Biochemist: How does a small binder grip a surface made of exposed hydrophobic side chains and an open strand edge, with charged residues around the rim? That is the problem posed by this FeoA family protein from Neglectibacter.

The target sequence is: MNQNFQLNDLRPGQTASVSSLSVEGTMRRRLQDMGLIEGTRVECIGVSPLGDPAAYLIRGAVVALRKKDAGGIGIEGSSISRSRETSPSFSRRKGDRPAAHTVPLGTVRD

The starting design, a 75-residue minibinder, is: SEAEEILRMAKYFLRLAEEKGDEKFVELFKEAIKRVKEAARSGSSRAIRRIIITLLLLYMVLMDEDIVVFDLEPQ

Predicted starting complex, target first:
Amino acid sequence: MNQNFQLNDLRPGQTASVSSLSVEGTMRRRLQDMGLIEGTRVECIGVSPLGDPAAYLIRGAVVALRKKDAGGIGIEGSSISRSRETSPSFSRRKGDRPAAHTVPLGTVRD
Amino acid sequence: SEAEEILRMAKYFLRLAEEKGDEKFVELFKEAIKRVKEAARSGSSRAIRRIIITLLLLYMVLMDEDIVVFDLEPQ
């Protein structure tokens, strides 16, 4: 019975709803601060050519997570569906400085 | 242009790999730079976006980060 799926089961182009967070500590807080909570839709948008980590679209941000952390994020298996008309575009956007390291995309224009 | 921004990011990641002496990642970022130039010539924004994701993921491994976040403009 495959009733528990994890975020790392999502393949590029698939979306799903978050069902649980079993990650602990600082990582849990970071994910929750970004809006990764039960019911949030997430999309896998790519996997490293090295097989790990993978990138997920969460509330308009691209969040890269290792398999060990993505495995602590449950998704509703029945909510898995193919992403449609989703095409992330990179644009310079200042934002909050999350605890994770943010790559300085905007500093390369000058 | 978007391609110029991504090239600058890729070159920055290449410099980080060189500073760390990580020859595997030096080659990976050199290949990514080549692919950005090819995608820019073809005008393929889809290919450029794929390369951006790849760069992000490689950066995360190179820097031994547990999480990396990019803000994107939603479609």
């Amino acid at each position: 019975m495959n009733q528990n799926f994890q975020l790392n089961d999502l393949r590029p182009g698939q979306t799903a709803s978050v069902s649980s967070l079993s990650v602990e500590g600082t990582m849990r807080r970071r994910l929750q601060d970004m809006g990764l909570i039960e019911g949030t839709r997430v999309e896998c948008i790519g996997v490293s050519p090295l097989g790990d980590p993978a990138a997920y679209l969460i509330r308009g941000a691209v969040v890269a997570l290792r398999k060990k952390d993505a495995g602590g994020i449950g998704i509703e298996g029945s909510s898995i569906s193919r992403s449609r008309e989703t095409s992330p575009s990179f644009s310079r956007r200042k934002g909050d400085r999350p605890a994770a390291h943010t790559v300085p995309l905007g500093t390369v224009r000058d | 242009s978007e391609a110029e921004e991504i090239l600058r990011m890729a070159k920055y990641f290449l410099r980080l790999a060189e500073e760390k002496g990580d020859e595997k990642f030096v080659e990976l970022f050199k290949e990514a730079i080549k692919r950005v130039k090819e995608a820019a010539r073809s005008g393929s924004s889809r290919a450029i976006r794929r390369i951006i994701i790849t760069l992000l993921l490689l950066y995360m491994v190179l820097m031994d980060e547990d999480i990396v976040v990019f803000d994107l403009e939603p479609q």

Structural biologist: The binder lays its third helix across the target's I45, V47, P49 and P53, then pairs a short strand with the backbone at the target's V62 and A64. All structures and binding effects here come from computation, not measurement. Each candidate is compared with the parent, the best design up to that point.

Biochemist: After V61S in the binder, does predicted binding go down?

Structural biologist: No, it goes up instead. In the third helix, V61 packs against the target's L50 and P53, whereas serine only grazes those residues and D52. Binder M60 also loses its contact with target R66. Lighter contact doesn't explain a gain, though a small polar group may suit the neighbourhood of an aspartate. This candidate becomes the parent.

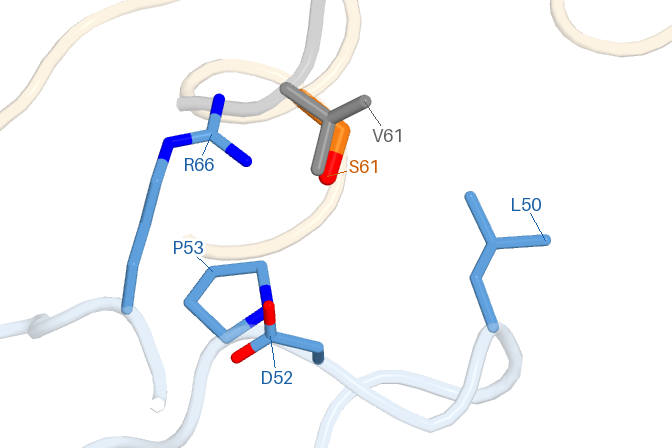
V61S beside the target's L50, D52, P53 and R66, with the old side chain gray, the new one orange and target residues blue. The close-ups each come from a single predicted structure, whose polar contacts are dashed; the text counts only contacts that most of the models share.

Biochemist: Does modelled binding rise after L72Y?

Structural biologist: No, it stays flat. In the loop after the binder's strand, L72 makes a backbone hydrogen bond with target G60 and rests on V62, P88 and F90. Tyrosine just brushes G60 and V62. Those losses seem to cost little, but the parent keeps leucine.

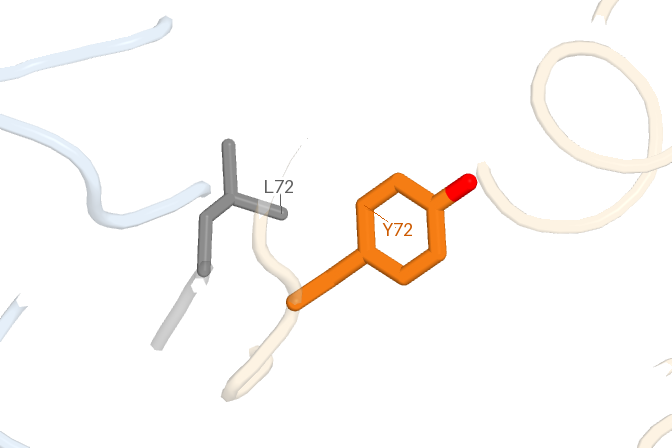
L72Y, with the old binder laid onto the new pose and no target residue close enough to draw.

Biochemist: How would you classify the effect of I67M+V68L on predicted affinity: enhancing, neutral or detrimental?

Structural biologist: Enhancing. Just before the binder's strand, I67 contacts the target's M27, V63 and L65. Methionine keeps these and reaches R30, L31 and M34 on the target helix, as a flexible, unbranched chain can. L68 retains valine's backbone hydrogen bond with target A64, and binder R49 gains contact with target F90. The methionine's reach is a plausible cause, but neither edit appears alone. Both carry forward.

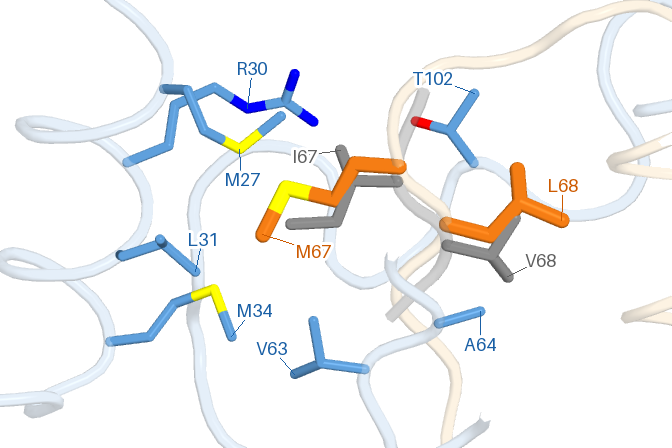
I67M+V68L with the target's M27, R30, L31, M34, V63 and A64.

Biochemist: With D71P, is binding expected to drop?

Structural biologist: No, it stays level. The binder's D71, just past the strand, lies against target K94. Proline instead lightly touches target G60 and A61, and the pose shifts. The lysine contact appears dispensable, and the parent is unchanged.

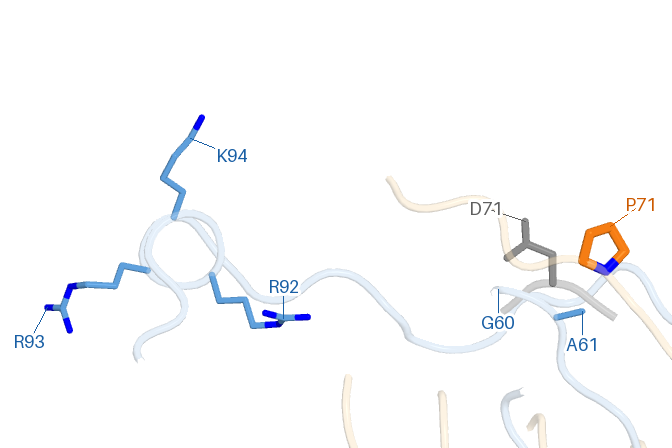
D71P near the target's G60, A61 and K94.

Biochemist: Does computed binding rise after M60A+D71P?

Structural biologist: No, it falls. From the third helix, M60 spans the target's P53, A64, L65 and R66, while alanine hardly reaches P53 and A64. The proline again gives up target K94. The pose moves, binder M67 and V69 both lose target M34, and binder R49 loses F90. Since D71P alone is neutral, the missing methionine bulk is the likely cause. Neither edit is kept.

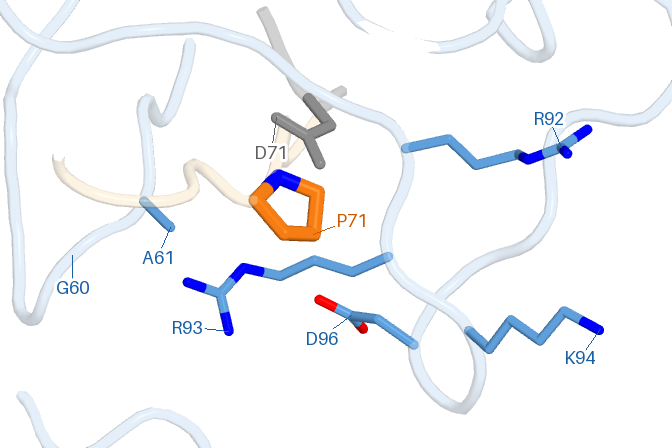
The D71P edit of this pair, near the target's G60, A61 and K94.

Biochemist: In the predictions, is L28H enhancing, neutral or detrimental?

Structural biologist: Neutral. L28, in the binder's second helix, leans on target L50, and histidine contacts both L50 and P49. A ring can apparently stand in for leucine, but the added contact brings no clear benefit, so leucine stays.

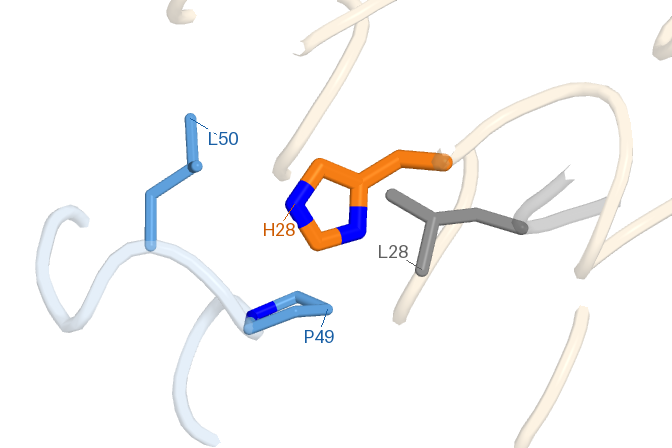
L28H beside the target's P49 and L50.

Biochemist: Does F25G bring predicted binding down?

Structural biologist: Yes, a long way. F25, also in the second helix, covers target L50, and glycine has no lasting contact. The pose shifts: binder D64 and D66 lose their salt bridges to target R66, and binder R49 leaves F90. A new backbone hydrogen bond from binder M60 to R66 doesn't compensate. Removing the ring probably uncovers the leucine, and glycine may also loosen the helix. The parent stands.

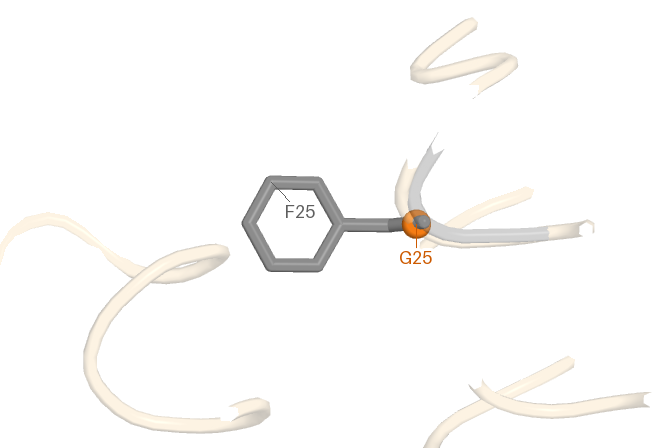
F25G, with the old binder laid onto the new pose and no target residue near enough to draw.

Biochemist: Is binding expected to rise with R50H+E73Y?

Structural biologist: No, it stays about the same. At binder position 50, in the third helix, neither arginine nor histidine holds a steady contact. Near the binder's end, E73 sits against target S91, while tyrosine skims F90, S91 and R92. The aromatic ring seems to find no firm seat, and both edits are dropped.

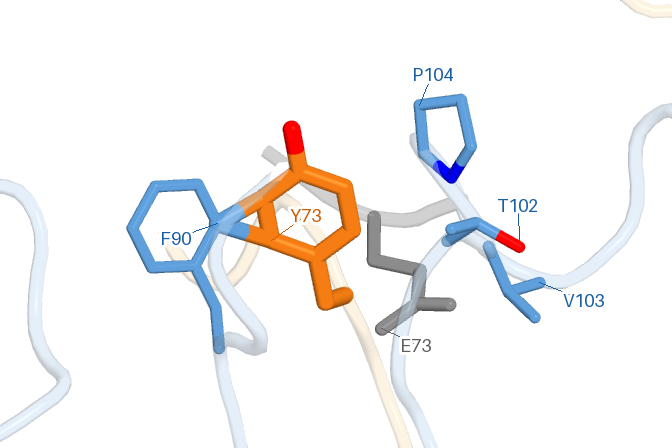
The E73Y edit of this pair, with the old binder laid onto the new pose, near the target's F90, T102, V103 and P104.

Biochemist: Where does I53F fall for modelled affinity: enhancing, neutral or detrimental?

Structural biologist: Strongly detrimental. I53 extends from the third helix onto target I45. Phenylalanine touches both I45 and V62, but the pose shifts, separating binder V69 from target V63 and binder R49 from F90. I infer that the rigid ring is too bulky here and displaces other packing. Isoleucine remains.

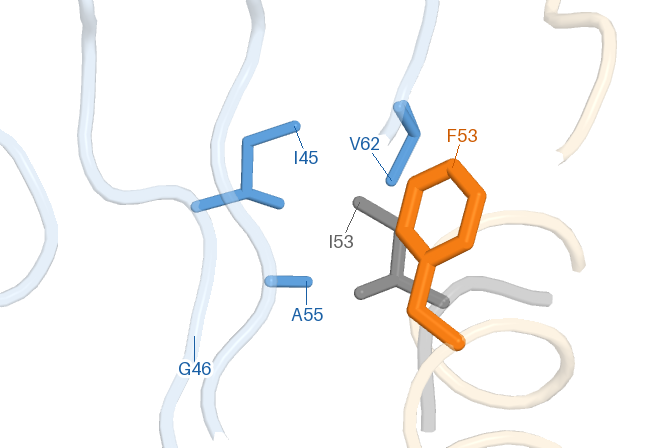
I53F among the target's I45, G46, A55 and V62.

Biochemist: After Y12P+D64E, does computed binding go down?

Structural biologist: Yes, it does. Y12, in the binder's first helix, only grazes target L105, and proline loses even that. D64, in the loop after the third helix, forms a salt bridge with target R66, which glutamate fails to keep despite its identical charge. Proline may disrupt the helix, or the longer acid may be misplaced; this pair can't separate the two. Neither carries forward.

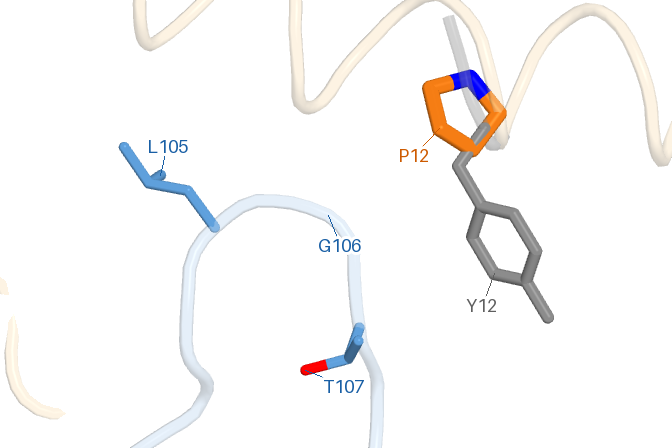
The Y12P edit of this pair, near the target's L105, G106 and T107.

Biochemist: Does predicted binding rise after D66E?

Structural biologist: No, it holds steady. In that same binder loop, D66 pairs with target R66 but also sits near the like charge of target D69. Glutamate makes only glancing contact with those two, M27 and A64. Losing an attraction and easing a repulsion may cancel out. The parent keeps aspartate.

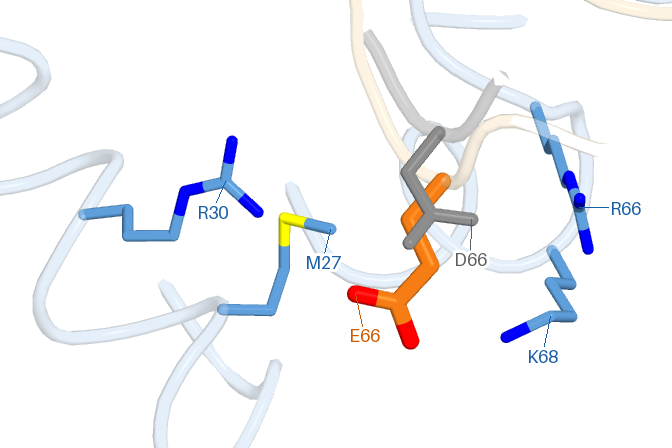
D66E with the target's M27, R30, R66 and K68.

Biochemist: Classify the expected effect of F25H on affinity: enhancing, neutral or detrimental?

Structural biologist: Enhancing. Histidine lies against target L50 just as phenylalanine does, so the contacts don't explain the gain. Together with the glycine result, it suggests that a ring is useful here, and that a smaller, more polar one may suit a partly exposed position. This is the new parent.

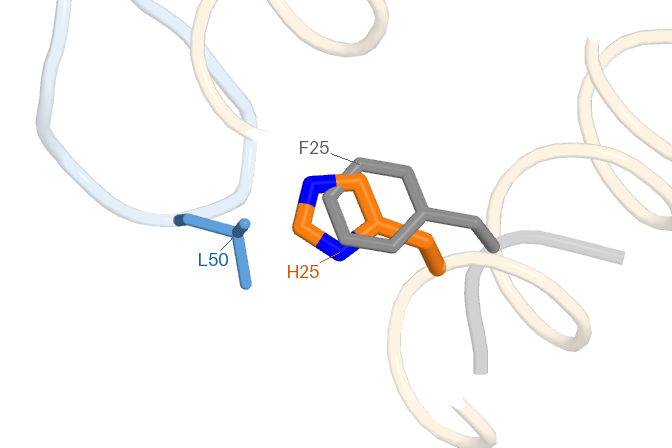
F25H against the target's L50.

Biochemist: Does F70I lower modelled binding?

Structural biologist: No, it stays level. In the binder's strand, both residues hydrogen-bond through the backbone to target V62 and pack against it. The pose shifts and binder V69 loses target V63, with no clear penalty. Backbone pairing may matter more here than the choice of hydrophobic side chain. Phenylalanine stays.

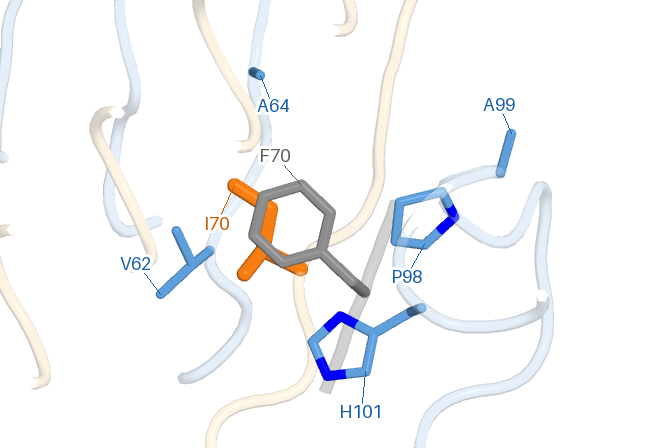
F70I near the target's V62, A64 and H101.

Biochemist: Does computed binding rise with R50Q alone?

Structural biologist: No, it remains flat. The binder's arginine has no stable partner on the target, and glutamine merely brushes I45 as the pose shifts. This fits a position that contributes little to the interface. The parent is retained.

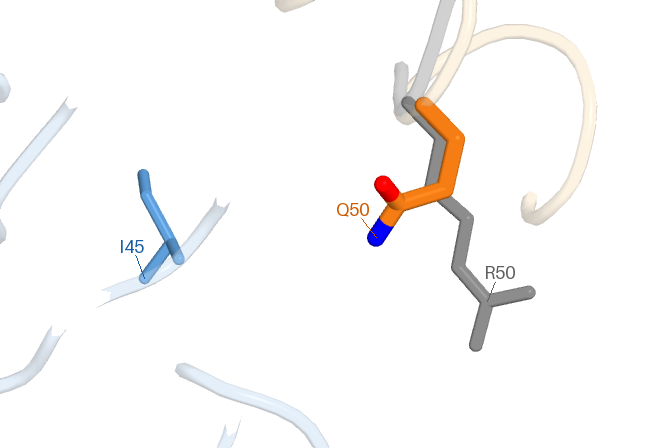
R50Q near the target's I45.

Biochemist: Is L57E+D71N predicted to be enhancing, neutral or detrimental?

Structural biologist: Severely detrimental. In the parent, L57 of the third helix nestles among the target's V47, S48, P53, A54 and A55, while binder D71 lightly touches target R93 and A99. The candidate has no reliable placement, so its contacts can't be described. Burying a carboxylate in that largely nonpolar hollow is the likelier problem, given that position 71 tolerates proline, but neither edit is isolated. Both are discarded.

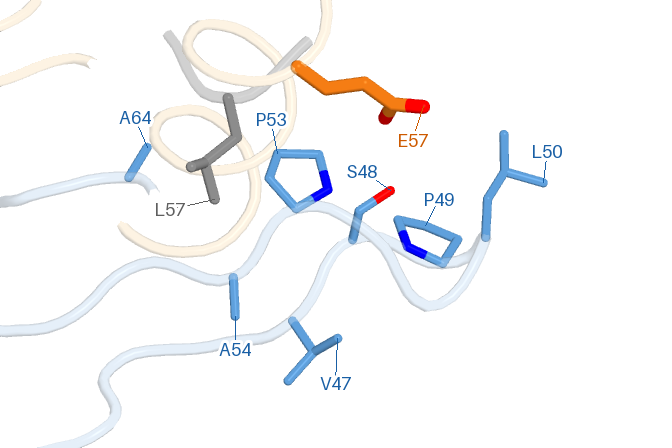
The L57E edit of this pair, with the target's V47, S48, P53 and A54.

Biochemist: After R35K, is predicted binding going down?

Structural biologist: No, it stays level. Neither residue at this second-helix position keeps contact with the target, and the positive charge is conserved, so little change is reasonable. The parent keeps arginine.

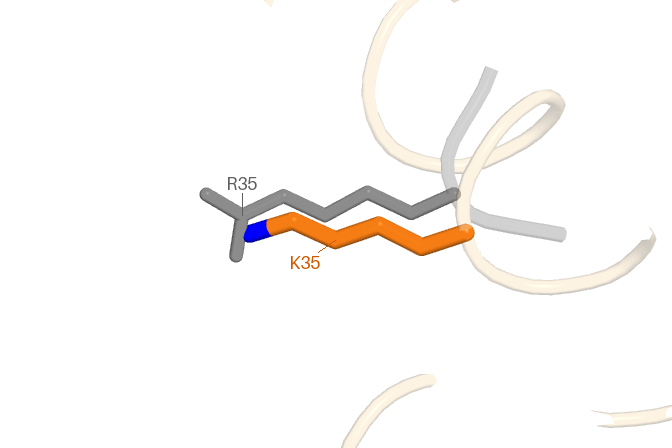
R35K, with no target residue close enough to draw.

Biochemist: Which design comes out best overall?

Structural biologist: The one carrying F25H+V61S+I67M+V68L. It is predicted to bind far better than the start, with a confidently modelled interface.

Its sequence is: SEAEEILRMAKYFLRLAEEKGDEKHVELFKEAIKRVKEAARSGSSRAIRRIIITLLLLYMSLMDEDMLVFDLEPQ

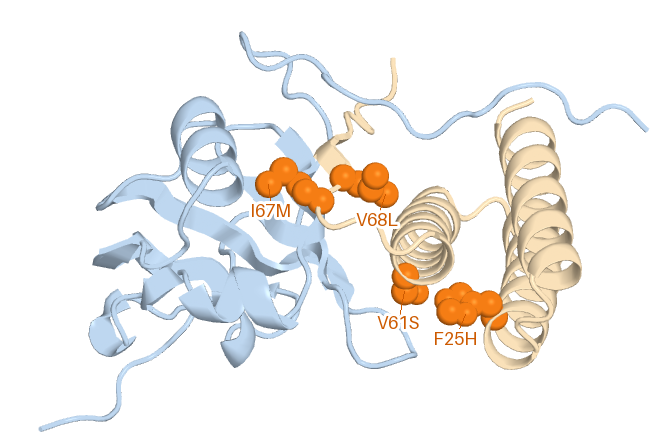
The whole final complex, with the target pale blue, the binder pale orange and the side chains that differ from the start as orange spheres.

Biochemist: So what does this target want from a binder?

Structural biologist: The predictions favor a well-fitted hydrophobic core on the binder's third helix: I53 on target I45, L57 in the hollow between target V47 and P53, and a long M60 reaching target A64 and L65. Around the target's P49 and L50, binder L28, T54 and L58 supply packing, with a ring at binder position 25, where histidine fares best. Nearby, at binder position 61, small polar serine is preferred to valine.

They also favor a binder strand whose positions 68 and 70 pair with the target backbone at A64 and V62. Ahead of it, M67, which arrives together with L68, reaches the target's M27, L31 and M34. At the rim, binder D64 pairs with target R66, and binder D66 ends up paired with target R30. Binder positions 35, 50, 71 and 72 tolerate the single edits tried.

What the predictions disfavor is glycine at binder position 25, a bulky ring at 53 and probably a short side chain at 60. On the evidence of paired edits only, they also argue against a charge at 57 and against combining a first-helix proline with a longer acid at 64.